Minibinder design against a leucine-responsive regulatory protein

The target was a leucine-responsive regulatory protein from the PVC group of bacteria.

Target sequence: MDELLRLLQENALETPENLAQMLDTNEEDVRQRIADYEQRGIIRGYQAVIDEDRLDVDVVTAVIEVKITPQREHGFNEIAERISRFPEVQSLFLMSGAFDLLLFVTGRTLHEVALFVSDKLATIEGINSTATHFMLKTYKQNGVLMHSEDEYERLQVSP

Starting minibinder, 85 residues: SKEERIKRELPQFVIDFVRGLADGRVSDRIPKERPFPTTLYAVVEDDAQLERLLAEVRAELARAPRLRLELHVLIRDGRRVTFER

Computed backbone of the complex, before any changes:
């Protein structure tokens, strides 16, 4: 993988000046390469990795396994496309295992997630079965630890 | 903590989930000739809470004949119970 892409994965706020220094190139080269990656759709967007547990907000994340039976009128890609359009769906993956799709779904409460499944997901023709889990705690996300080394040591104290 | 709050809310989530699927709106949109299998997970404190949860789930499932529930319950003492209907 191109080193510029790796550096952006680690810190997307790195300045072109610093990136140029790290890559032994100039700022114009960096800006042009980033713009090219964006135009080609290799870079799809930028996001902050946030530890929502530290915020005073109501957010829960469900992890939903879905098995699909393709219908004559609705293939796998059509069903996945329809699911991907729900704003509650934060991630959607095709899986190689005993289920077909893995969804990460957010809501303010567990009740909201229950309603999403009953009102929006379960009513889709071609969905054969679901299994719903809730994320209880995030330790690491997208390569970013949610706790510093010092905080991690405190978490190792048993109950 | 958020973890403990979610764990305490999981029994009610299960009840809400089954109740939502029992709603006539969902039943009318799903083909009537097939069951809808779903798997859910909950944590309870003790046998008394387990019995209350299962009683409510059974009541809601009676109104959702097409729903096939597999419910995995972890009791705080470490026991695991599976309920299927």
């Amino acid at each position: 993988m191109d080193e510029l892409l790796r550096l952006l994965q680690e810190n997307a706020l790195e300045t072109p000046e610093n990136l140029a220094q790290m890559l032994d190139t100039n700022e114009e080269d960096v800006r042009q390469r980033i713009a090219d990656y964006e135009q080609r759709g290799i870079i799809r967007g930028y996001q902050a990795v946030i530890d929502e547990d530290r915020l005073d907000v109501d957010v829960v994340t469900a992890v939903i396994e879905v098995k699909i039976t393709p219908q004559r009128e609705h293939g796998f890609n059509e069903i996945a496309e329809r699911i991907s359009r729900f704003p509650e769906v934060q991630s959607l993956f095709l899986m190689s295992g005993a289920f077909d799709l893995l969804l990460f779904v957010t809501g303010r409460t567990l009740h909201e997630v229950a309603l999403f499944v009953s009102d929006k997901l379960a009513t889709i023709e071609g969905i054969n079965s679901t299994a719903t889990h809730f994320m209880l705690k995030t330790y690491k996300q997208n390569g970013v630890l949610m706790h510093s080394e010092d905080e991690y040591e405190r978490l190792q104290v048993s109950p | 903590s958020k973890e403990e709050r979610i764990k305490r809310e999981l029994p009610q989530f299960v009840i809400d989930f089954v109740r939502g699927l029992a709603d006539g709106r969902v039943s009318d949109r799903i083909p009537k000739e097939r069951p809808f299998p779903t798997t859910l997970y909950a944590v309870v404190e003790d046998d008394a809470q387990l019995e209350r949860l299962l009683a409510e789930v059974r009541a809601e499932l009676a109104r959702a004949p097409r729903l096939r529930l597999e419910l995995h319950v972890l009791i705080r003492d470490g026991r695991r119970v599976t309920f299927e209907r």

The site combined a largely nonpolar face, including target Leu110, Ala114, Val117, Phe134 and Leu136, with a strand running from Asn128 to Phe134. The binder laid its first helix across the face and paired its first strand with the target's. All structures and binding effects described here were computed, and none was tested experimentally.

1. The mutation p.Pro37Ile replaced a binder strand proline that rested on target Ser129 and shared a backbone hydrogen bond with Thr130. The modelled interface improved, and this variant became the working design. Ile37 kept both contacts and added a backbone hydrogen bond with target Asn128. Proline lacks an amide hydrogen, so replacing it probably let the strands pair further.

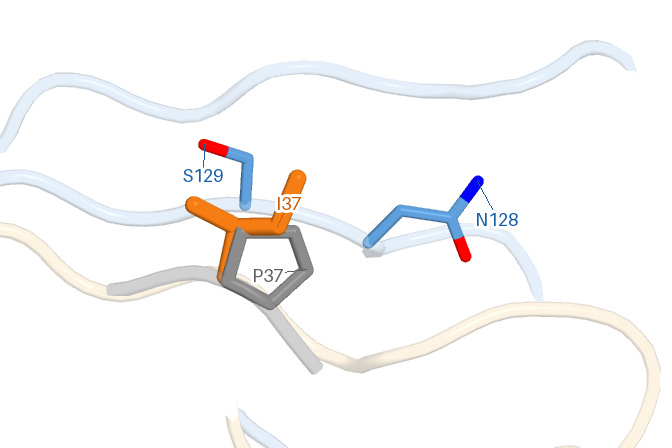
Binder p.Pro37Ile beside target Asn128 and Ser129, with the old side chain gray, the new one orange and target residues blue. Here and below, any dashes link polar atoms that lie close in one sampled model; the text follows the consensus of the predictions, so the two can differ.

2. Two binder helix mutations were combined, p.Lys2Asn and p.Val26Gln. Lys2 had formed a salt bridge with target Asp53 and a hydrogen bond to the Val59 backbone, while Val26 lay against Ser118. Predicted binding was essentially unchanged, and neither was kept. Asn2 only grazed the lysine's partners and Gln26 found no stable contact. The lost interactions may have mattered little, or been offset by new contacts from the binder's loop to target Ala122 and Thr123.

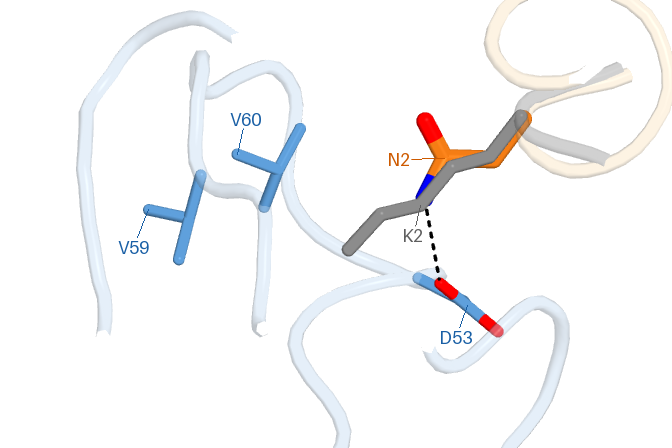
Binder p.Lys2Asn with target Asp53, Val59 and Val60.

3. In the binder helix, p.Asp16Ile removed an aspartate that lay against target His111 and hydrogen-bonded to it. The variant ranked far lower and was dropped. It could not be placed reliably on the target. Isoleucine's side chain cannot form hydrogen bonds, so losing the polar pairing was a plausible cause.

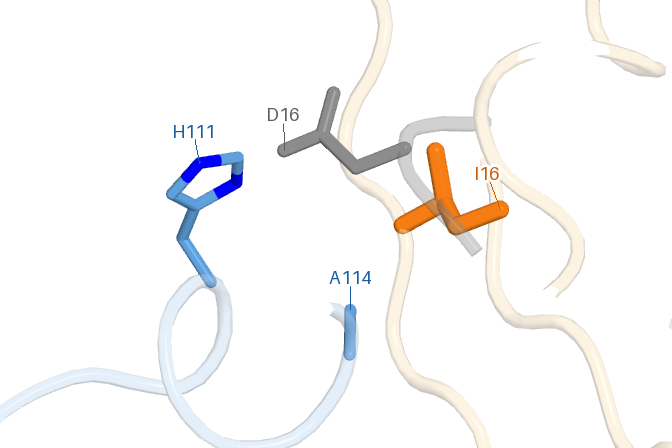
Binder p.Asp16Ile, overlaid on the earlier design's pose, with target His111 and Ala114.

4. The mutations p.Lys2Arg and p.Arg34Asp changed the binder lysine paired with target Asp53 and a loop arginine that hydrogen-bonded to Thr69 and touched Asn128. The pair was predicted to be tolerated without benefit, so the working design stood. Arg2 preserved the lysine's interactions and also bonded to the target Glu52 backbone, whereas Asp34 made no lasting contact. The loop arginine appeared dispensable, although a gain at position 2 could have masked its loss.

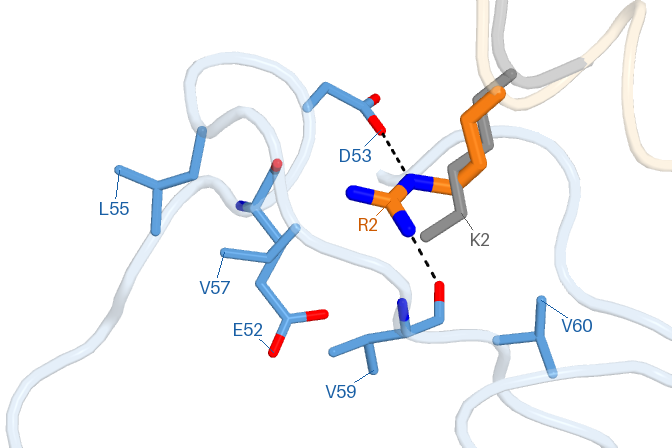
Binder p.Lys2Arg among target Glu52, Asp53, Leu55, Val57, Val59 and Val60.

5. This variant carried p.Lys2Tyr, again replacing the partner of target Asp53, and p.Ile30Leu, at a binder loop residue that scarcely reached Ala122. It ranked about level with the working design and was not adopted. Tyr2 lost the salt bridge but still bonded to the Val59 backbone and leaned on Leu136, while Leu30 settled against Ala122. Position 2 evidently did not require a positive charge.

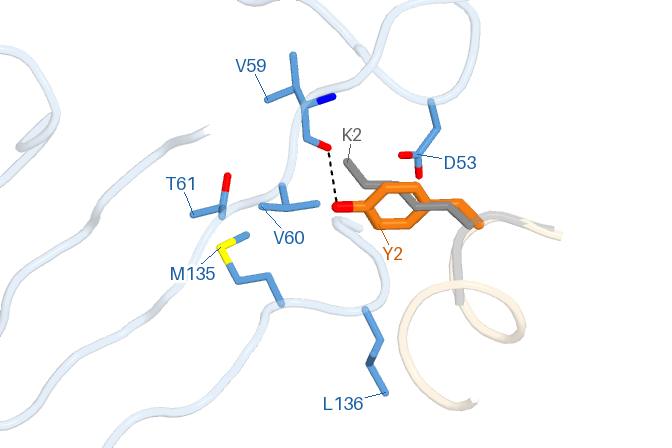
Binder p.Lys2Tyr with target Asp53, Val59, Val60, Thr61, Met135 and Leu136.

6. The binder helix received p.Phe13Leu and p.Asp16Glu. Phe13 had covered target Leu110, Ala114 and Phe134, and Asp16 had bonded to His111. The modelled interface deteriorated, and both were discarded. Leu13 no longer reached Ala114, Glu16 only brushed His111, and binder Leu10 lost Leu110. A smaller hydrophobic group and an overlong acid could each have fitted less well, but their effects were not separated.

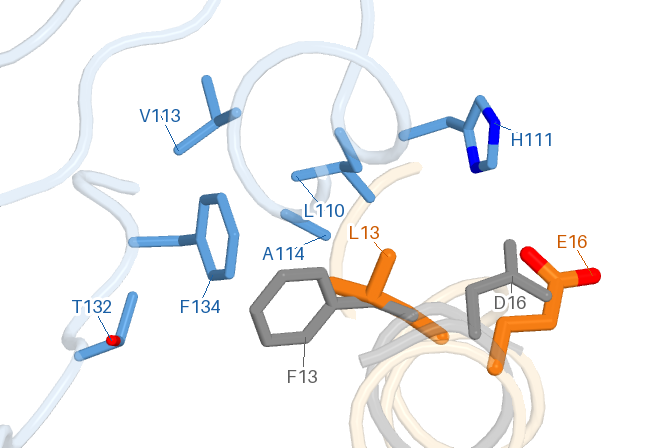
Binder p.Phe13Leu and p.Asp16Glu with target Leu110, His111, Val113, Ala114, Thr132 and Phe134.

7. The helix mutation p.Phe17Gln came with the loop mutation p.Arg34Thr. Binder Phe17 had sat on target Ala114 and Val117, and Arg34 had contacted Thr69 and Asn128. The result was expected to be a stronger binder and became the working design. Gln17 retained the packing and added a hydrogen bond to the Ala114 backbone, while Thr34 hardly touched Asn128. A slimmer side chain may have suited the surface near Ala114, though neither mutation could be credited alone.

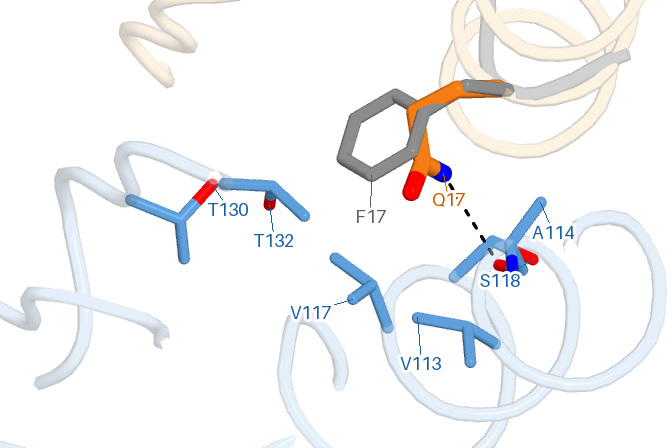
Binder p.Phe17Gln with target Val113, Ala114, Val117, Ser118, Thr130 and Thr132.

8. The mutations p.Ile6Leu and p.Gln17Leu both lay in the binder helix. Ile6 had nestled among target Val60, Leu110 and Leu136, and Gln17 had contacted Ala114 and Val117. Predicted binding stayed about the same, and neither was retained. Leu6 kept only Leu136, while Leu17 exchanged the hydrogen bond for packing that extended to Ser118. This suggested that the glutamine's hydrogen bond was not essential.

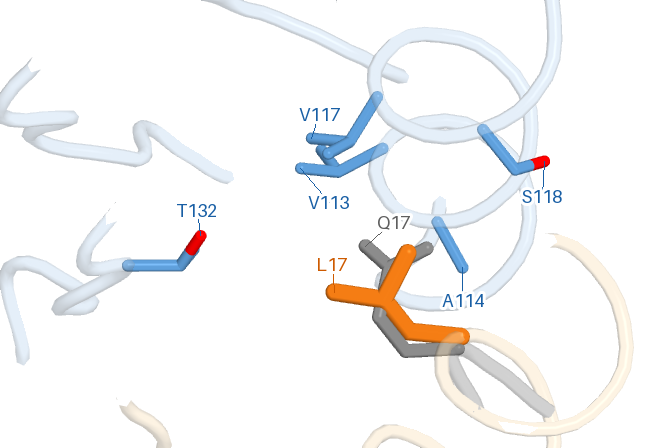
Binder p.Gln17Leu with target Val113, Ala114, Val117, Ser118 and Thr132.

9. On the binder strand, p.Tyr41Phe removed the hydroxyl from a ring that rested against target His133. The change was predicted to be neutral and was not carried forward. Phe41 met the same histidine, implying that the hydroxyl contributed little.

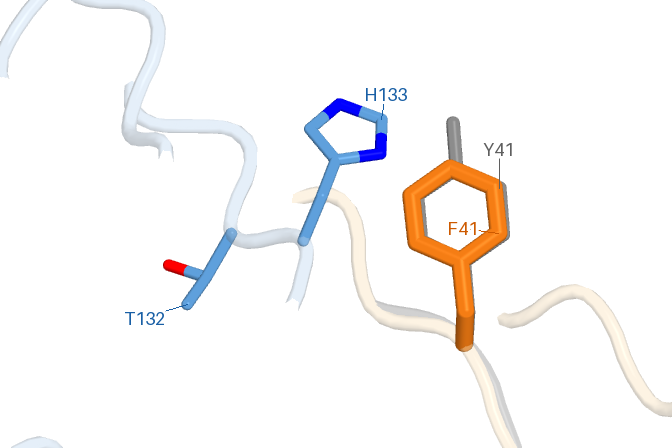
Binder p.Tyr41Phe beside target Thr132 and His133.

10. Here p.Phe13Leu was paired with p.Arg29His. In the working design, binder Phe13 touched target Leu110, Ala114, Thr132 and Phe134, and loop residue Arg29 formed a salt bridge with Asp119. Predicted binding was reduced, so the variant was set aside. Leu13 lost Thr132, and His29 gave up the salt bridge for a glancing contact with Glu125. Binder Leu10 and Gln17 also lost contacts, so looser helix packing may have contributed alongside the lost charge pair.

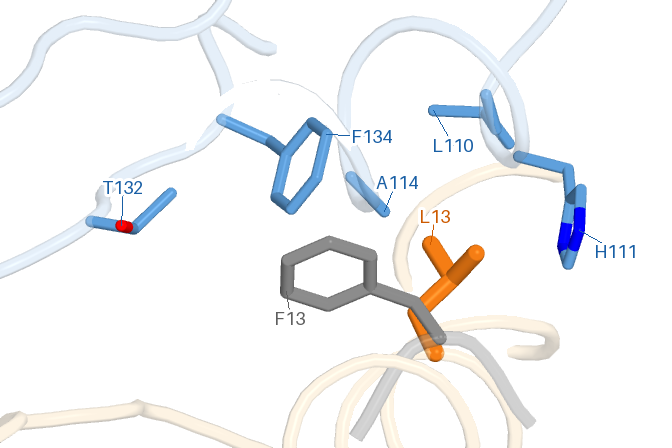
Binder p.Phe13Leu with target Leu110, His111, Ala114, Thr132 and Phe134.

11. The mutation p.Leu40Arg altered a binder strand residue that had only marginal contact with target Thr132. It was predicted to be severely damaging and was rejected. No dependable bound arrangement emerged, which the original contact did not explain. Leu40 may have supported the binder's own fold, where a long, charged side chain would be hard to bury.

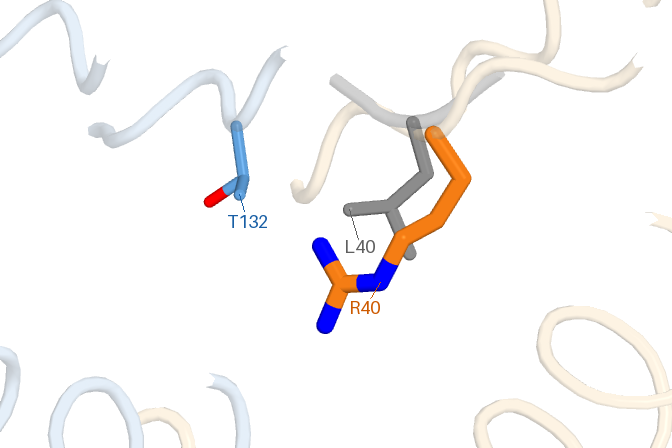
Binder p.Leu40Arg near target Thr132.

12. The binder helix took p.Ile6Leu and p.Asp16Val, changing the residue against target Val60, Leu110 and Leu136 and the partner of His111. This variant was expected to be a much weaker binder and was not kept. The binder shifted on the target, Leu6 lost Val60, and Val16 made no consistent contact. Since Leu6 had been tolerated in variant 8 and Ile16 alone had ranked far lower, losing the aspartate was the likelier cause.

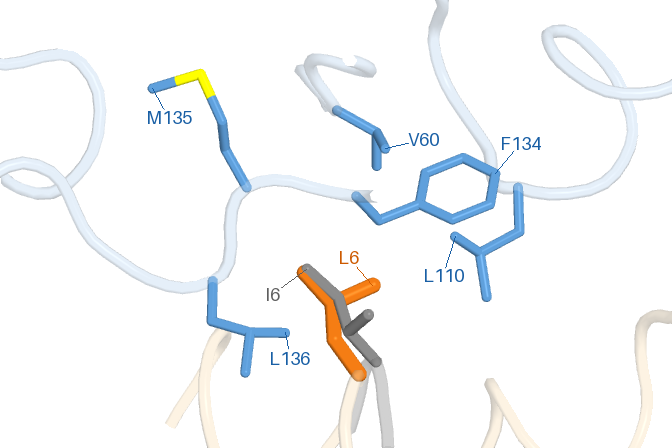
Binder p.Ile6Leu with target Val60, Leu110, Phe134, Met135 and Leu136.

13. With p.Ile37His, the binder lost an isoleucine whose backbone hydrogen-bonded to target Asn128, Ser129 and Thr130. The ranking barely moved, and Ile37 stayed. His37 lost the bond to Ser129 but maintained the pairing with Asn128 and Thr130. That such different side chains fared alike supported the idea that this position worked mainly through its backbone.

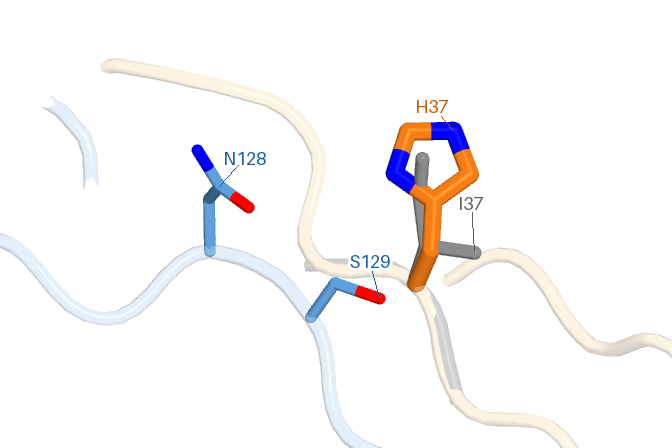
Binder p.Ile37His beside target Asn128 and Ser129.

14. The binder strand was given p.Phe36Asp and p.Thr38Leu. Phe36 had lain against target Ala122, Ile127, Asn128 and Thr130, and Thr38 had hydrogen-bonded to Thr130. The variant ranked lower and was abandoned. Asp36 made a backbone bond with Asn128 but none of the ring's packing, and Leu38 hardly met Thr130. Placing a charge by a nonpolar patch and removing a hydroxyl partner could both have been costly.

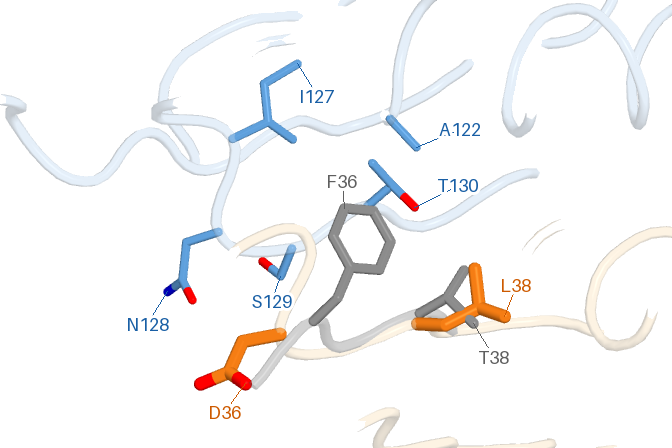
Binder p.Phe36Asp and p.Thr38Leu with target Ala122, Ile127, Asn128, Ser129 and Thr130.

15. The mutations p.Leu10Ile and p.Phe13Leu changed binder helix neighbors that both contacted target Leu110 and Phe134, with Phe13 also reaching Ala114 and Thr132. The modelled interface deteriorated, leaving the working design in place. Ile10 lost Leu110 and Leu13 lost Thr132. Every variant containing Leu13 had ranked lower and lost the contact between position 10 and Leu110. The phenyl ring therefore probably helped seat the helix, although p.Phe13Leu was never tried alone.

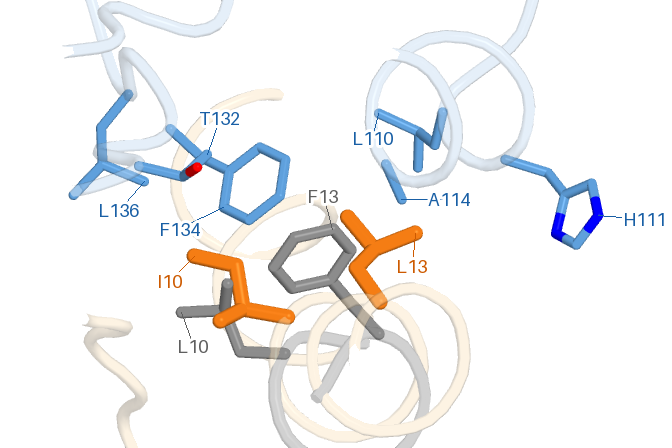
Binder p.Leu10Ile and p.Phe13Leu with target Leu110, His111, Ala114, Thr132, Phe134 and Leu136.

The best design overall was variant 7, which carried p.Pro37Ile, p.Phe17Gln and p.Arg34Thr. It ranked far higher than the start, and its interface was modelled with confidence.

Final sequence: SKEERIKRELPQFVIDQVRGLADGRVSDRIPKETPFITTLYAVVEDDAQLERLLAEVRAELARAPRLRLELHVLIRDGRRVTFER

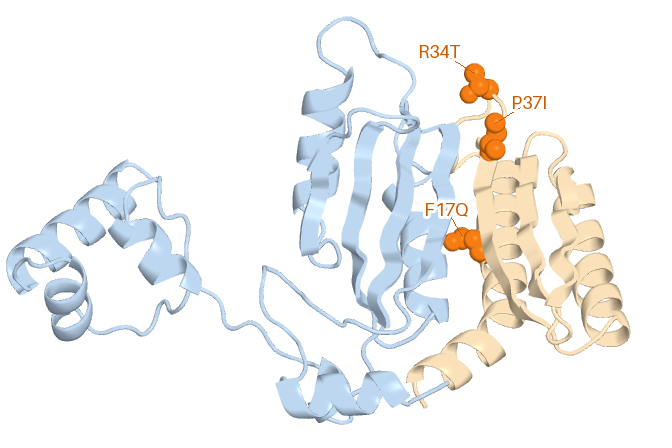
The final complex, with the target pale blue, the binder pale orange and side chains that differ from the start shown as orange spheres.

For this target, the predictions favored a binder with a well-paired strand and a closely packed helix. Along the binder strand, positions 37 and 39 supplied backbone hydrogen bonds to target Asn128, Thr130 and Thr132, and either isoleucine or histidine served at 37. The preferred neighbors, assessed only together, were aromatic Phe36 against target Ala122 and Ile127 and hydroxyl-bearing Thr38 beside Thr130.

On the helix, the predictions favored hydrophobic residues at 6 and 10 and a phenylalanine at 13 over the patch around target Leu110 and Phe134. They also favored a short, hydrogen-bonding aspartate at 16 facing His111, and glutamine or leucine at 17 against Ala114 and Val117. Binder positions 2 and 34 appeared permissive, and either tyrosine or phenylalanine suited 41. The choices to avoid, by these predictions, were branched nonpolar residues at 16, arginine in place of Leu40, proline at 37 and, probably, a smaller side chain at 13.